Nanobody design against UPF0147 protein QT00_C0002G0402

Target, UPF0147 protein QT00_C0002G0402: MCMQLVNNMEMDEINRLLDEINEDRTVPRNIRNLVQEAKNNLNGKQELPVRINSAISILDEVSNDSNIPIYSRTQIWNIVSMLEVMNERAKV

Starting nanobody, numbered sequentially along the chain: EVQLVESGGGLVQAGGSLRLSCAASGSTSNILVMGWYRQAPGKQRVVVASIAEEGVPFYSNSVKGRFTISRDNAKNTVYLQMNSLKPEDTAVYYCWLRIAGRGDYWGQGTQVTVSS

The two are predicted to dock like this:
Amino acid sequence: MCMQLVNNMEMDEINRLLDEINEDRTVPRNIRNLVQEAKNNLNGKQELPVRINSAISILDEVSNDSNIPIYSRTQIWNIVSMLEVMNERAKV
Amino acid sequence: EVQLVESGGGLVQAGGSLRLSCAASGSTSNILVMGWYRQAPGKQRVVVASIAEEGVPFYSNSVKGRFTISRDNAKNTVYLQMNSLKPEDTAVYYCWLRIAGRGDYWGQGTQVTVSS
Repeated sequence: MCMQLVNNMEMDEINRLLDEINEDRTVPRNIRNLVQEAKNNLNGKQELPVRINSAISILDEVSNDSNIPIYSRTQIWNIVSMLEVMNERAKV
Repeated sequence: EVQLVESGGGLVQAGGSLRLSCAASGSTSNILVMGWYRQAPGKQRVVVASIAEEGVPFYSNSVKGRFTISRDNAKNTVYLQMNSLKPEDTAVYYCWLRIAGRGDYWGQGTQVTVSS
């Protein structure tokens, strides 16, 4: 029997981190909107690789925004790294 | 080419301390962030702590107040001081860094085992 909970646990942590950014009032509104869009795509109905790659694309754009606080940018890079690890396991 | 060399892992009793270090060598210009991930048996690799080049740290909730991350930019080295260790901290700890325009790099990992 295969436990399918591993991706759900990673997704829960990623969603929590995205929520922390969305709830942080020091983060500009346009950035919070993009982070919410990435969250929506990540949790959508498409195939998992499509959802992951869509979210990474948005989060990479956010990470390059000059108005993002350094702390939030670090969180974005951590989220992208977790998504990349999840994506690499799907290829195995 | 970038190489990451971790050190400082081992066996320690609960409540004890360990200090991990990781030196980056090779083509190491423009390291944006360095940090540590861990992977416990049967679980996924997850973030523990990271630190931006300006010294701004990030900690996962599970380690806040117990772990301290620091970096020495001149040596391209990141450190993780782990205090008040618990059995649930048992994992392989991976050094990680992100380089502008080049992506992420990972070490081979160092085992940390916390016995009760």

Every structure and outcome here reflects a computer model's view of the interface, and none is a laboratory measurement.

The first trial changes the binder's V to Y at position 33, E to Q at 54, F to L at 58 and D to N at 104. On the target, V33 rests against W77, E54 against I70, and F58 against L17, Y71, Q75 and N78, while D104 grazes S81. The variant is predicted to bind worse than the start. It has no reliable placement, so the cause is hard to assign.

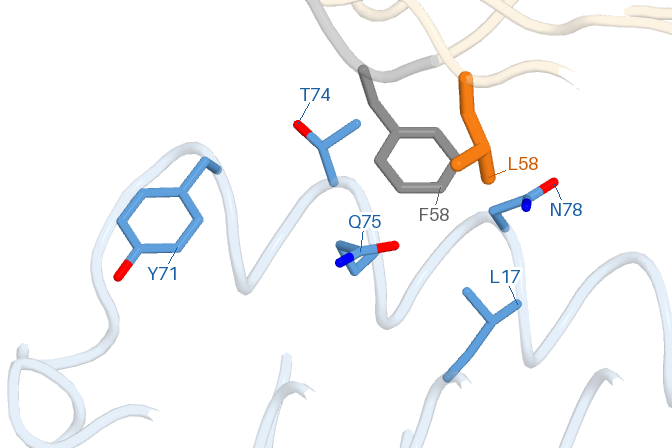
F to L at position 58 near target L17, Y71 and N78, with the old side chain gray, the new one orange and target residues blue. Only one of the repeated predictions is pictured each time, with dashes for its possible hydrogen bonds; only those that persist from model to model count as bonds in the text.

Next, again from the start, come S to T at position 50, E to K at 54, V to L at 56 and F to W at 58, all in CDR2. S50 hydrogen-bonds to target N78, and V56 lies against target I70 and Y71. Predicted binding is worse. The model cannot dock the variant confidently, perhaps because several larger side chains crowd this loop.

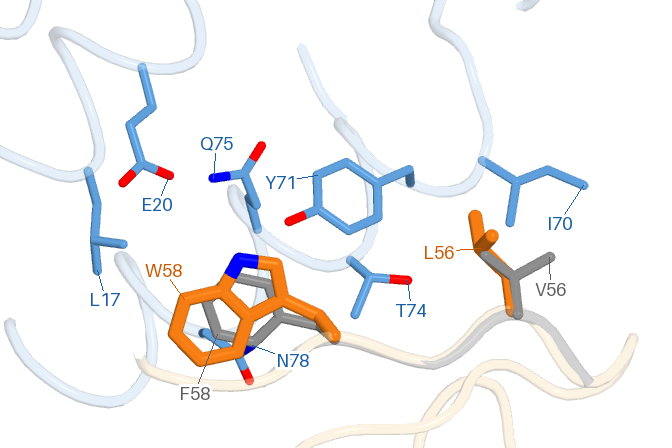
Replacements at positions 56 and 58, laid onto the earlier pose near target L17, I70 and Y71.

The third trial pairs E to Q at position 54 with F to L at 58, where the old residues meet the target's I70 and L17 patches. This too is predicted to bind worse. No dependable pose emerges. Leucine may cover less surface than the ring, though the lost charge at 54 could also matter.

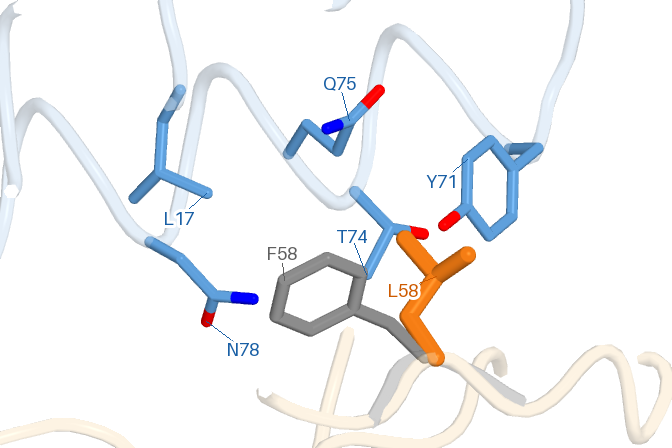
F to L at position 58, overlaid on the earlier pose beside target L17, Y71 and Q75.

The fourth trial makes L to E at position 32, A to S at 52, F to W at 58 and D to N at 104. In CDR1, L32 leans on target W77, while A52 in CDR2 skims target I70 and T74. Predicted binding is about the same, and the start remains the best design so far. W58 keeps target L17 and Q75 but loses Y71 and N78, and N104 hydrogen-bonds to target E84, so gains and losses may cancel.

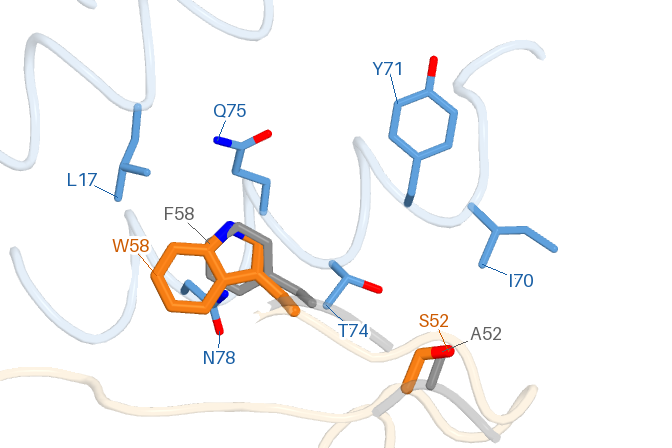
Replacements at positions 52 and 58 beside target L17, T74 and Q75.

Then come L to D at position 32, V to A at 56, P to F at 57 and F to L at 58. P57 only brushes target Y71, which V56 and F58 pack against. The variant is predicted to bind worse. Its placement is uncertain, plausibly because the hydrophobic side chains at 56 and 58 both shrink.

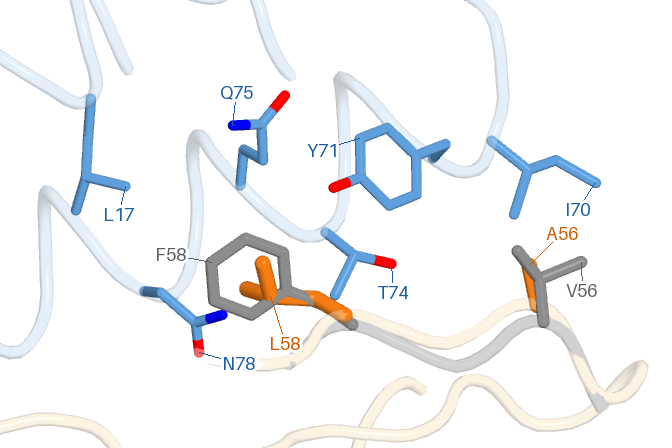
Replacements at positions 56 and 58 on the earlier pose, near target L17, I70 and Y71.

The sixth trial tries V to I at position 33, beside target W77, and A to S at 52, near target T74. Binding is predicted to be essentially unchanged, and neither is kept. I33 still meets W77 and S52 settles against T74, so these small additions seem merely tolerated.

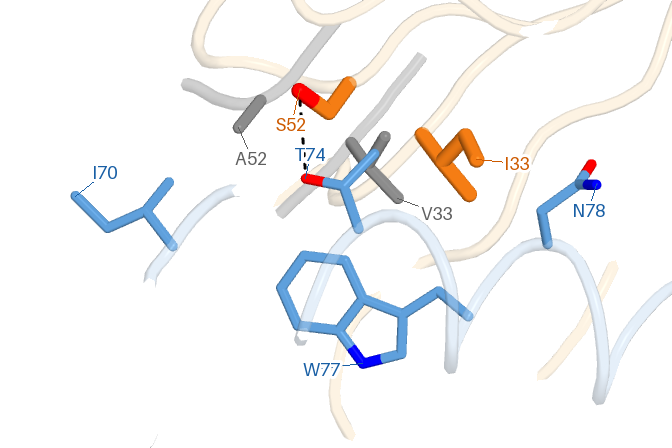
Replacements at positions 33 and 52 near target T74 and W77.

The seventh trial combines V to I at position 33, E to N at 53, G to R at 103 and D to N at 104. V33 touches target W77 and D104 grazes S81, while E53 and G103 have no steady partner. This variant is predicted to bind better and becomes the best design so far. I33 stays on W77, N104 brushes target E84, and the binder's framework Y37 trades a backbone hydrogen bond at target N78 for ones at S81 and M82. The contacts do not clearly explain the gain, though a more positive binder may suit the target's acidic D60 and E84.

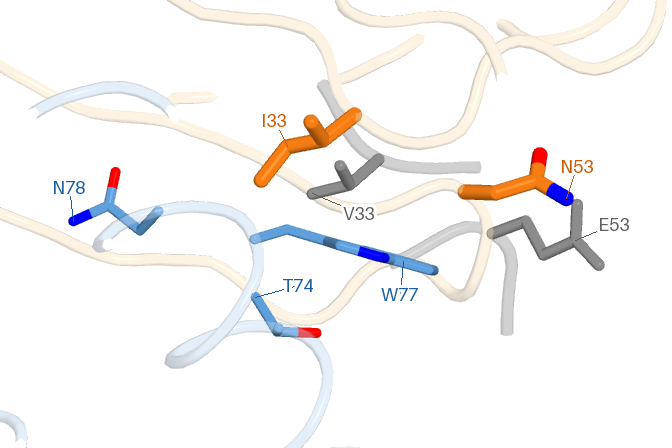
Replacements at positions 33 and 53 near target T74, W77 and N78.

On that design, the next trial makes S to Y at position 50 and V to L at 56. S50 bonds to target N78, and V56 now sits on target Y71 and T74. Predicted binding is far worse. No convincing pose remains, and there may be too little room for the added bulk.

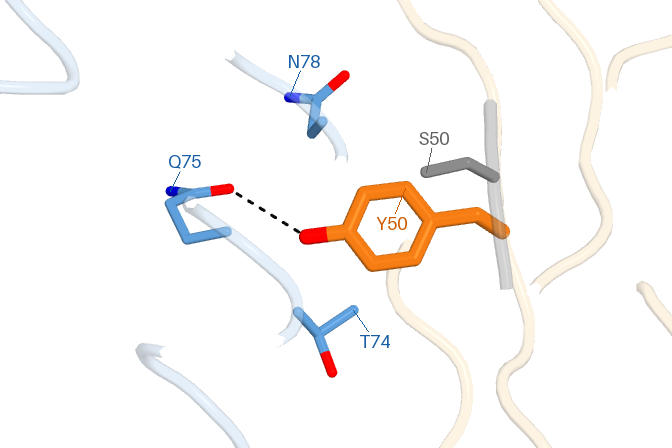
S to Y at position 50 near target T74, Q75 and N78.

The ninth trial makes L to R at position 32 and E to Y at 54. L32 touches target W77, and E54 lies on target I70 with a salt bridge to R73. The pair is predicted to bind better, and both are carried forward. R32 keeps W77 and adds a salt bridge to target D60 and a hydrogen bond to N64. Y54 packs against target I70, R73 and W77, hydrogen-bonding to T74 and the backbone of I70 and T74. Each offers a nonpolar body with a polar tip, which probably suits this mixed surface, but their shares cannot be separated.

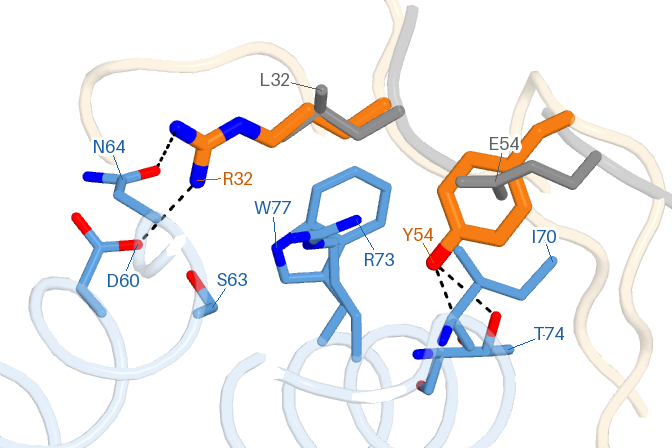
Replacements at positions 32 and 54 among target D60, N64, I70, R73, T74 and W77.

The tenth trial makes A to G at position 52, Y to F at 54, V to T at 56 and R to W at 102. A52, Y54 and V56 cluster around target T74. In CDR3, R102 hydrogen-bonds to target N53, packs on I56 and forms a salt bridge with E84. The result is predicted to bind worse than the best design so far. G52 loses W77, F54 keeps only I70, T56 loses I70, and W102 merely grazes E84. Losing the tyrosine hydroxyl and the arginine charge likely contributes.

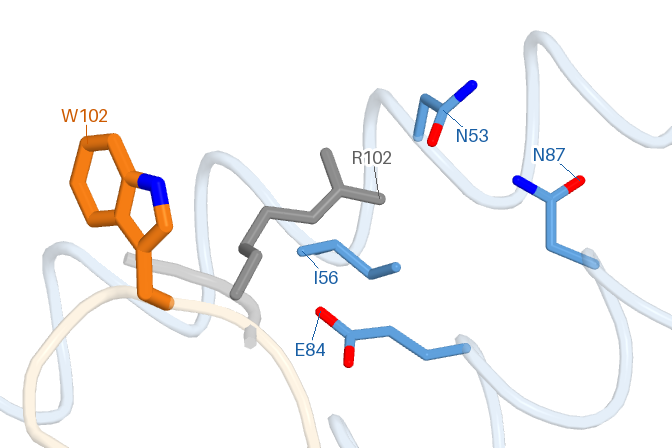
R to W at position 102 near target N53, I56 and E84.

Another trial changes I to N at position 33, Y to F at 54 and R to L at 102, whose main target partners are W77, T74 and E84 respectively. Binding is predicted to be far worse. The model finds no trustworthy pose, possibly because a nonpolar contact and two polar anchors go at once.

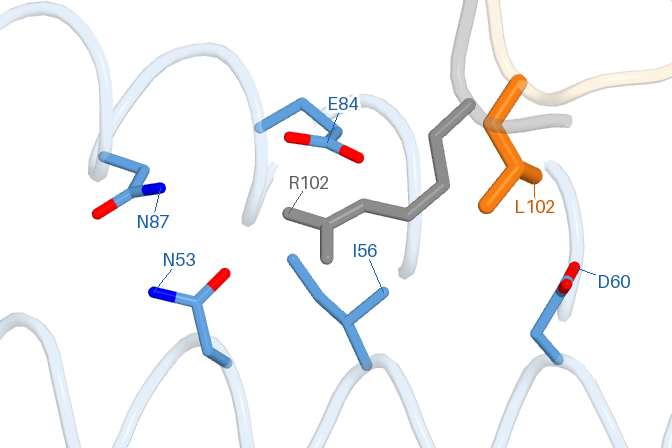
R to L at position 102, laid onto the earlier pose near target N53, I56 and E84.

The twelfth trial makes R to K at position 32 and R to F at 102, where the arginines pair with target D60 and E84. The prediction is for far worse binding. K32 keeps only W77, and F102 lies against D60, so both salt bridges vanish. Charge alone seems insufficient at 32, where arginine's reach and broad hydrogen-bonding tip may matter.

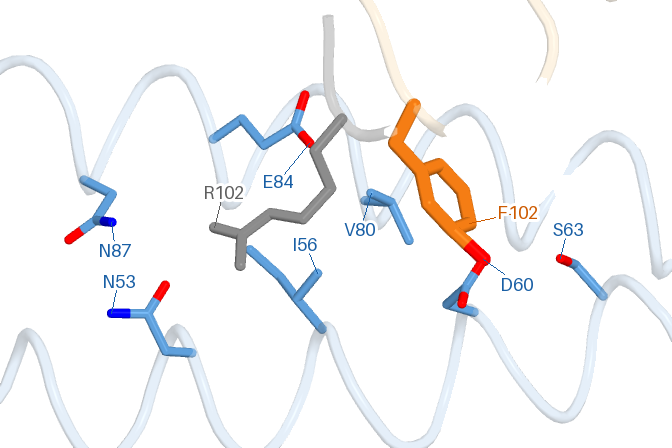
R to F at position 102 near target I56, D60 and E84.

Next are F to T at position 58 and R to Y at 98. F58 now covers target L17 and N78, while R98 in CDR3 touches target V80 and pairs with E84. This variant is predicted to bind worse. T58 loses L17, and Y98 gains a hydrogen bond to target D60 and contact with W77 but gives up the salt bridge. The framework also loses contacts with target M82 and R89, so the new interactions apparently fail to compensate.

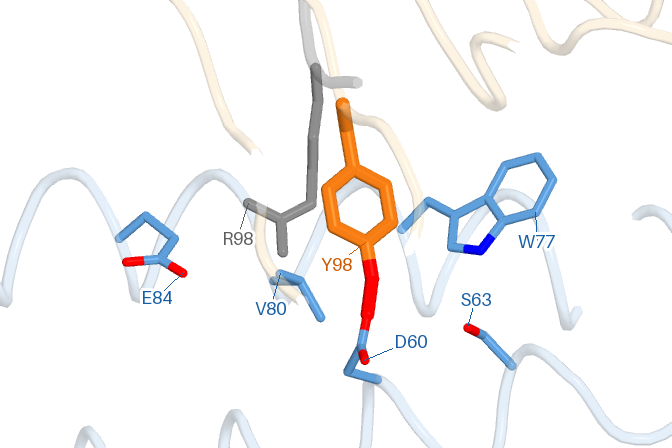
R to Y at position 98 among target D60, W77, V80 and E84.

The fourteenth trial makes F to W at position 58, A to K at 100 and N to Q at 104. F58 touches target L17 and N78, A100 has no steady partner, and N104 barely reaches target E84. Predicted binding is better, and all three are kept. W58 holds the same partners, K100 makes no lasting contact, and Q104 packs on target S81 and E84 with a hydrogen bond to S81. Glutamine's extra length may help, although no replacement is isolated and R98 loses its bridge to E84.

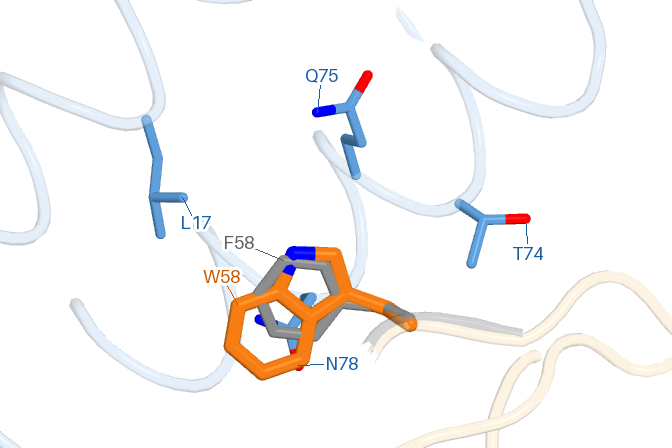
F to W at position 58 beside target L17 and N78.

The following trial makes R to L at position 32, I to V at 33, Y to E at 54 and W to F at 58, all starting residues. R32, I33 and Y54 surround target W77, and W58 covers L17. The variant is predicted to bind far worse. L32 loses target D60 and N64, and E54 retains only a hydrogen bond to T74. Since V33 and F58 keep their partners, positions 32 and 54 are the likelier causes.

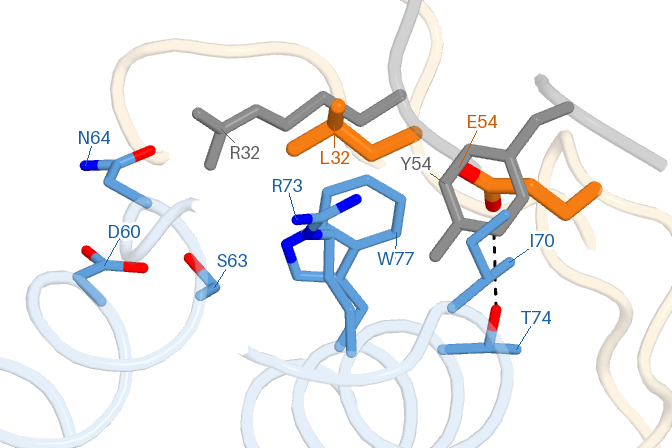
Replacements at positions 32 and 54 near target D60, N64, T74 and W77.

The sixteenth trial makes I to T at position 33, Y to R at 54, W to N at 58 and W to S at 96. The first two touch target W77, W58 touches L17, and W96 in CDR3 rests on target S81. Far worse binding is predicted. The binder adopts a different pose in which, of these four, only N58 steadily contacts the target, at W77. Removing three aromatic rings probably dismantles the original fit.

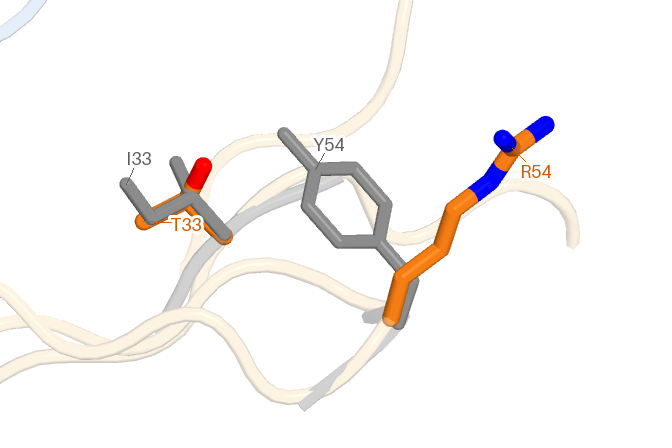
Replacements at positions 33 and 54, with the old binder laid onto the new pose and no target residue close enough to draw.

The seventeenth trial makes R to Y at position 32, S to R at 50, N to Y at 53 and V to I at 56. R32 pairs with target D60, S50 bonds to N78, the binder's N53 skims W77, and V56 touches I70 and Y71. It is predicted to bind far worse. No pose is dependable, and both the lost charge at 32 and crowding at 50 are plausible causes.

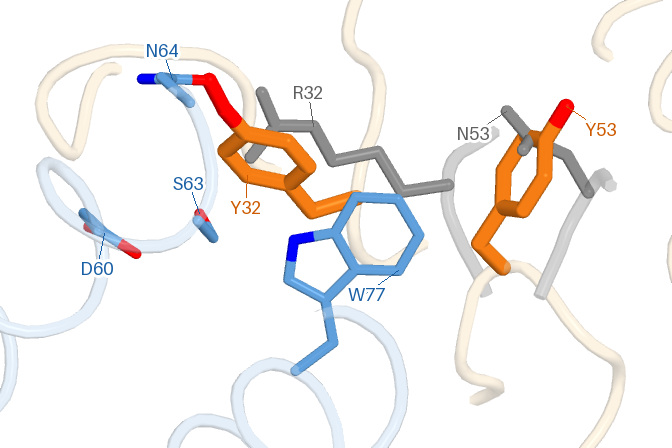
Replacements at positions 32 and 53 near target D60, N64 and W77.

The best design overall comes from the fourteenth trial and carries the replacements of the seventh and ninth. It has a confidently modelled interface and is predicted to bind far better than the start.

Final nanobody: EVQLVESGGGLVQAGGSLRLSCAASGSTSNIRIMGWYRQAPGKQRVVVASIANYGVPWYSNSVKGRFTISRDNAKNTVYLQMNSLKPEDTAVYYCWLRIKGRRQYWGQGTQVTVSS

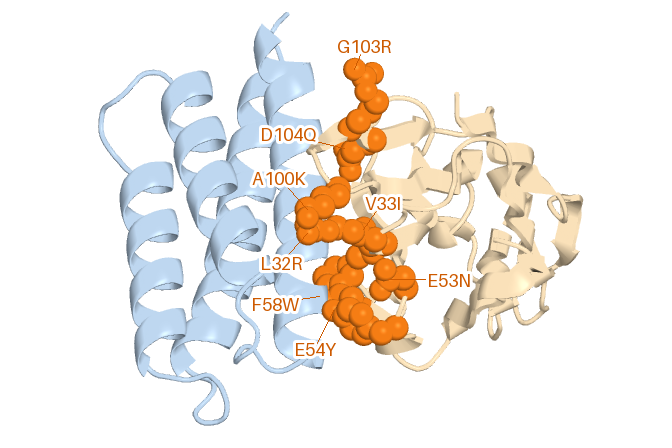
The final complex, with the target pale blue, the binder pale orange and side chains that differ from the start as orange spheres.

The predictions favor a binder that surrounds target W77 with nonpolar surface and reaches the polar residues nearby. That means arginine at binder position 32 for target D60 and N64, isoleucine or valine at 33, and tyrosine at 54 for target I70, R73 and T74. An aromatic ring at 58 covers target L17, arginines at 98 and 102 meet D60 and E84, and glutamine at 104 reaches S81. Binder Y37, Q44, V47, W96 and W106 support the interface along target S81 to R89.

The predictions disfavor shrinking position 58, removing the hydroxyl at 54, or replacing the arginines at 32, 98 and 102. They also favor leaving S50 and V56 alone, since every variant altering either is predicted to bind worse. All trials change several residues at once, so these preferences for single positions remain inferences.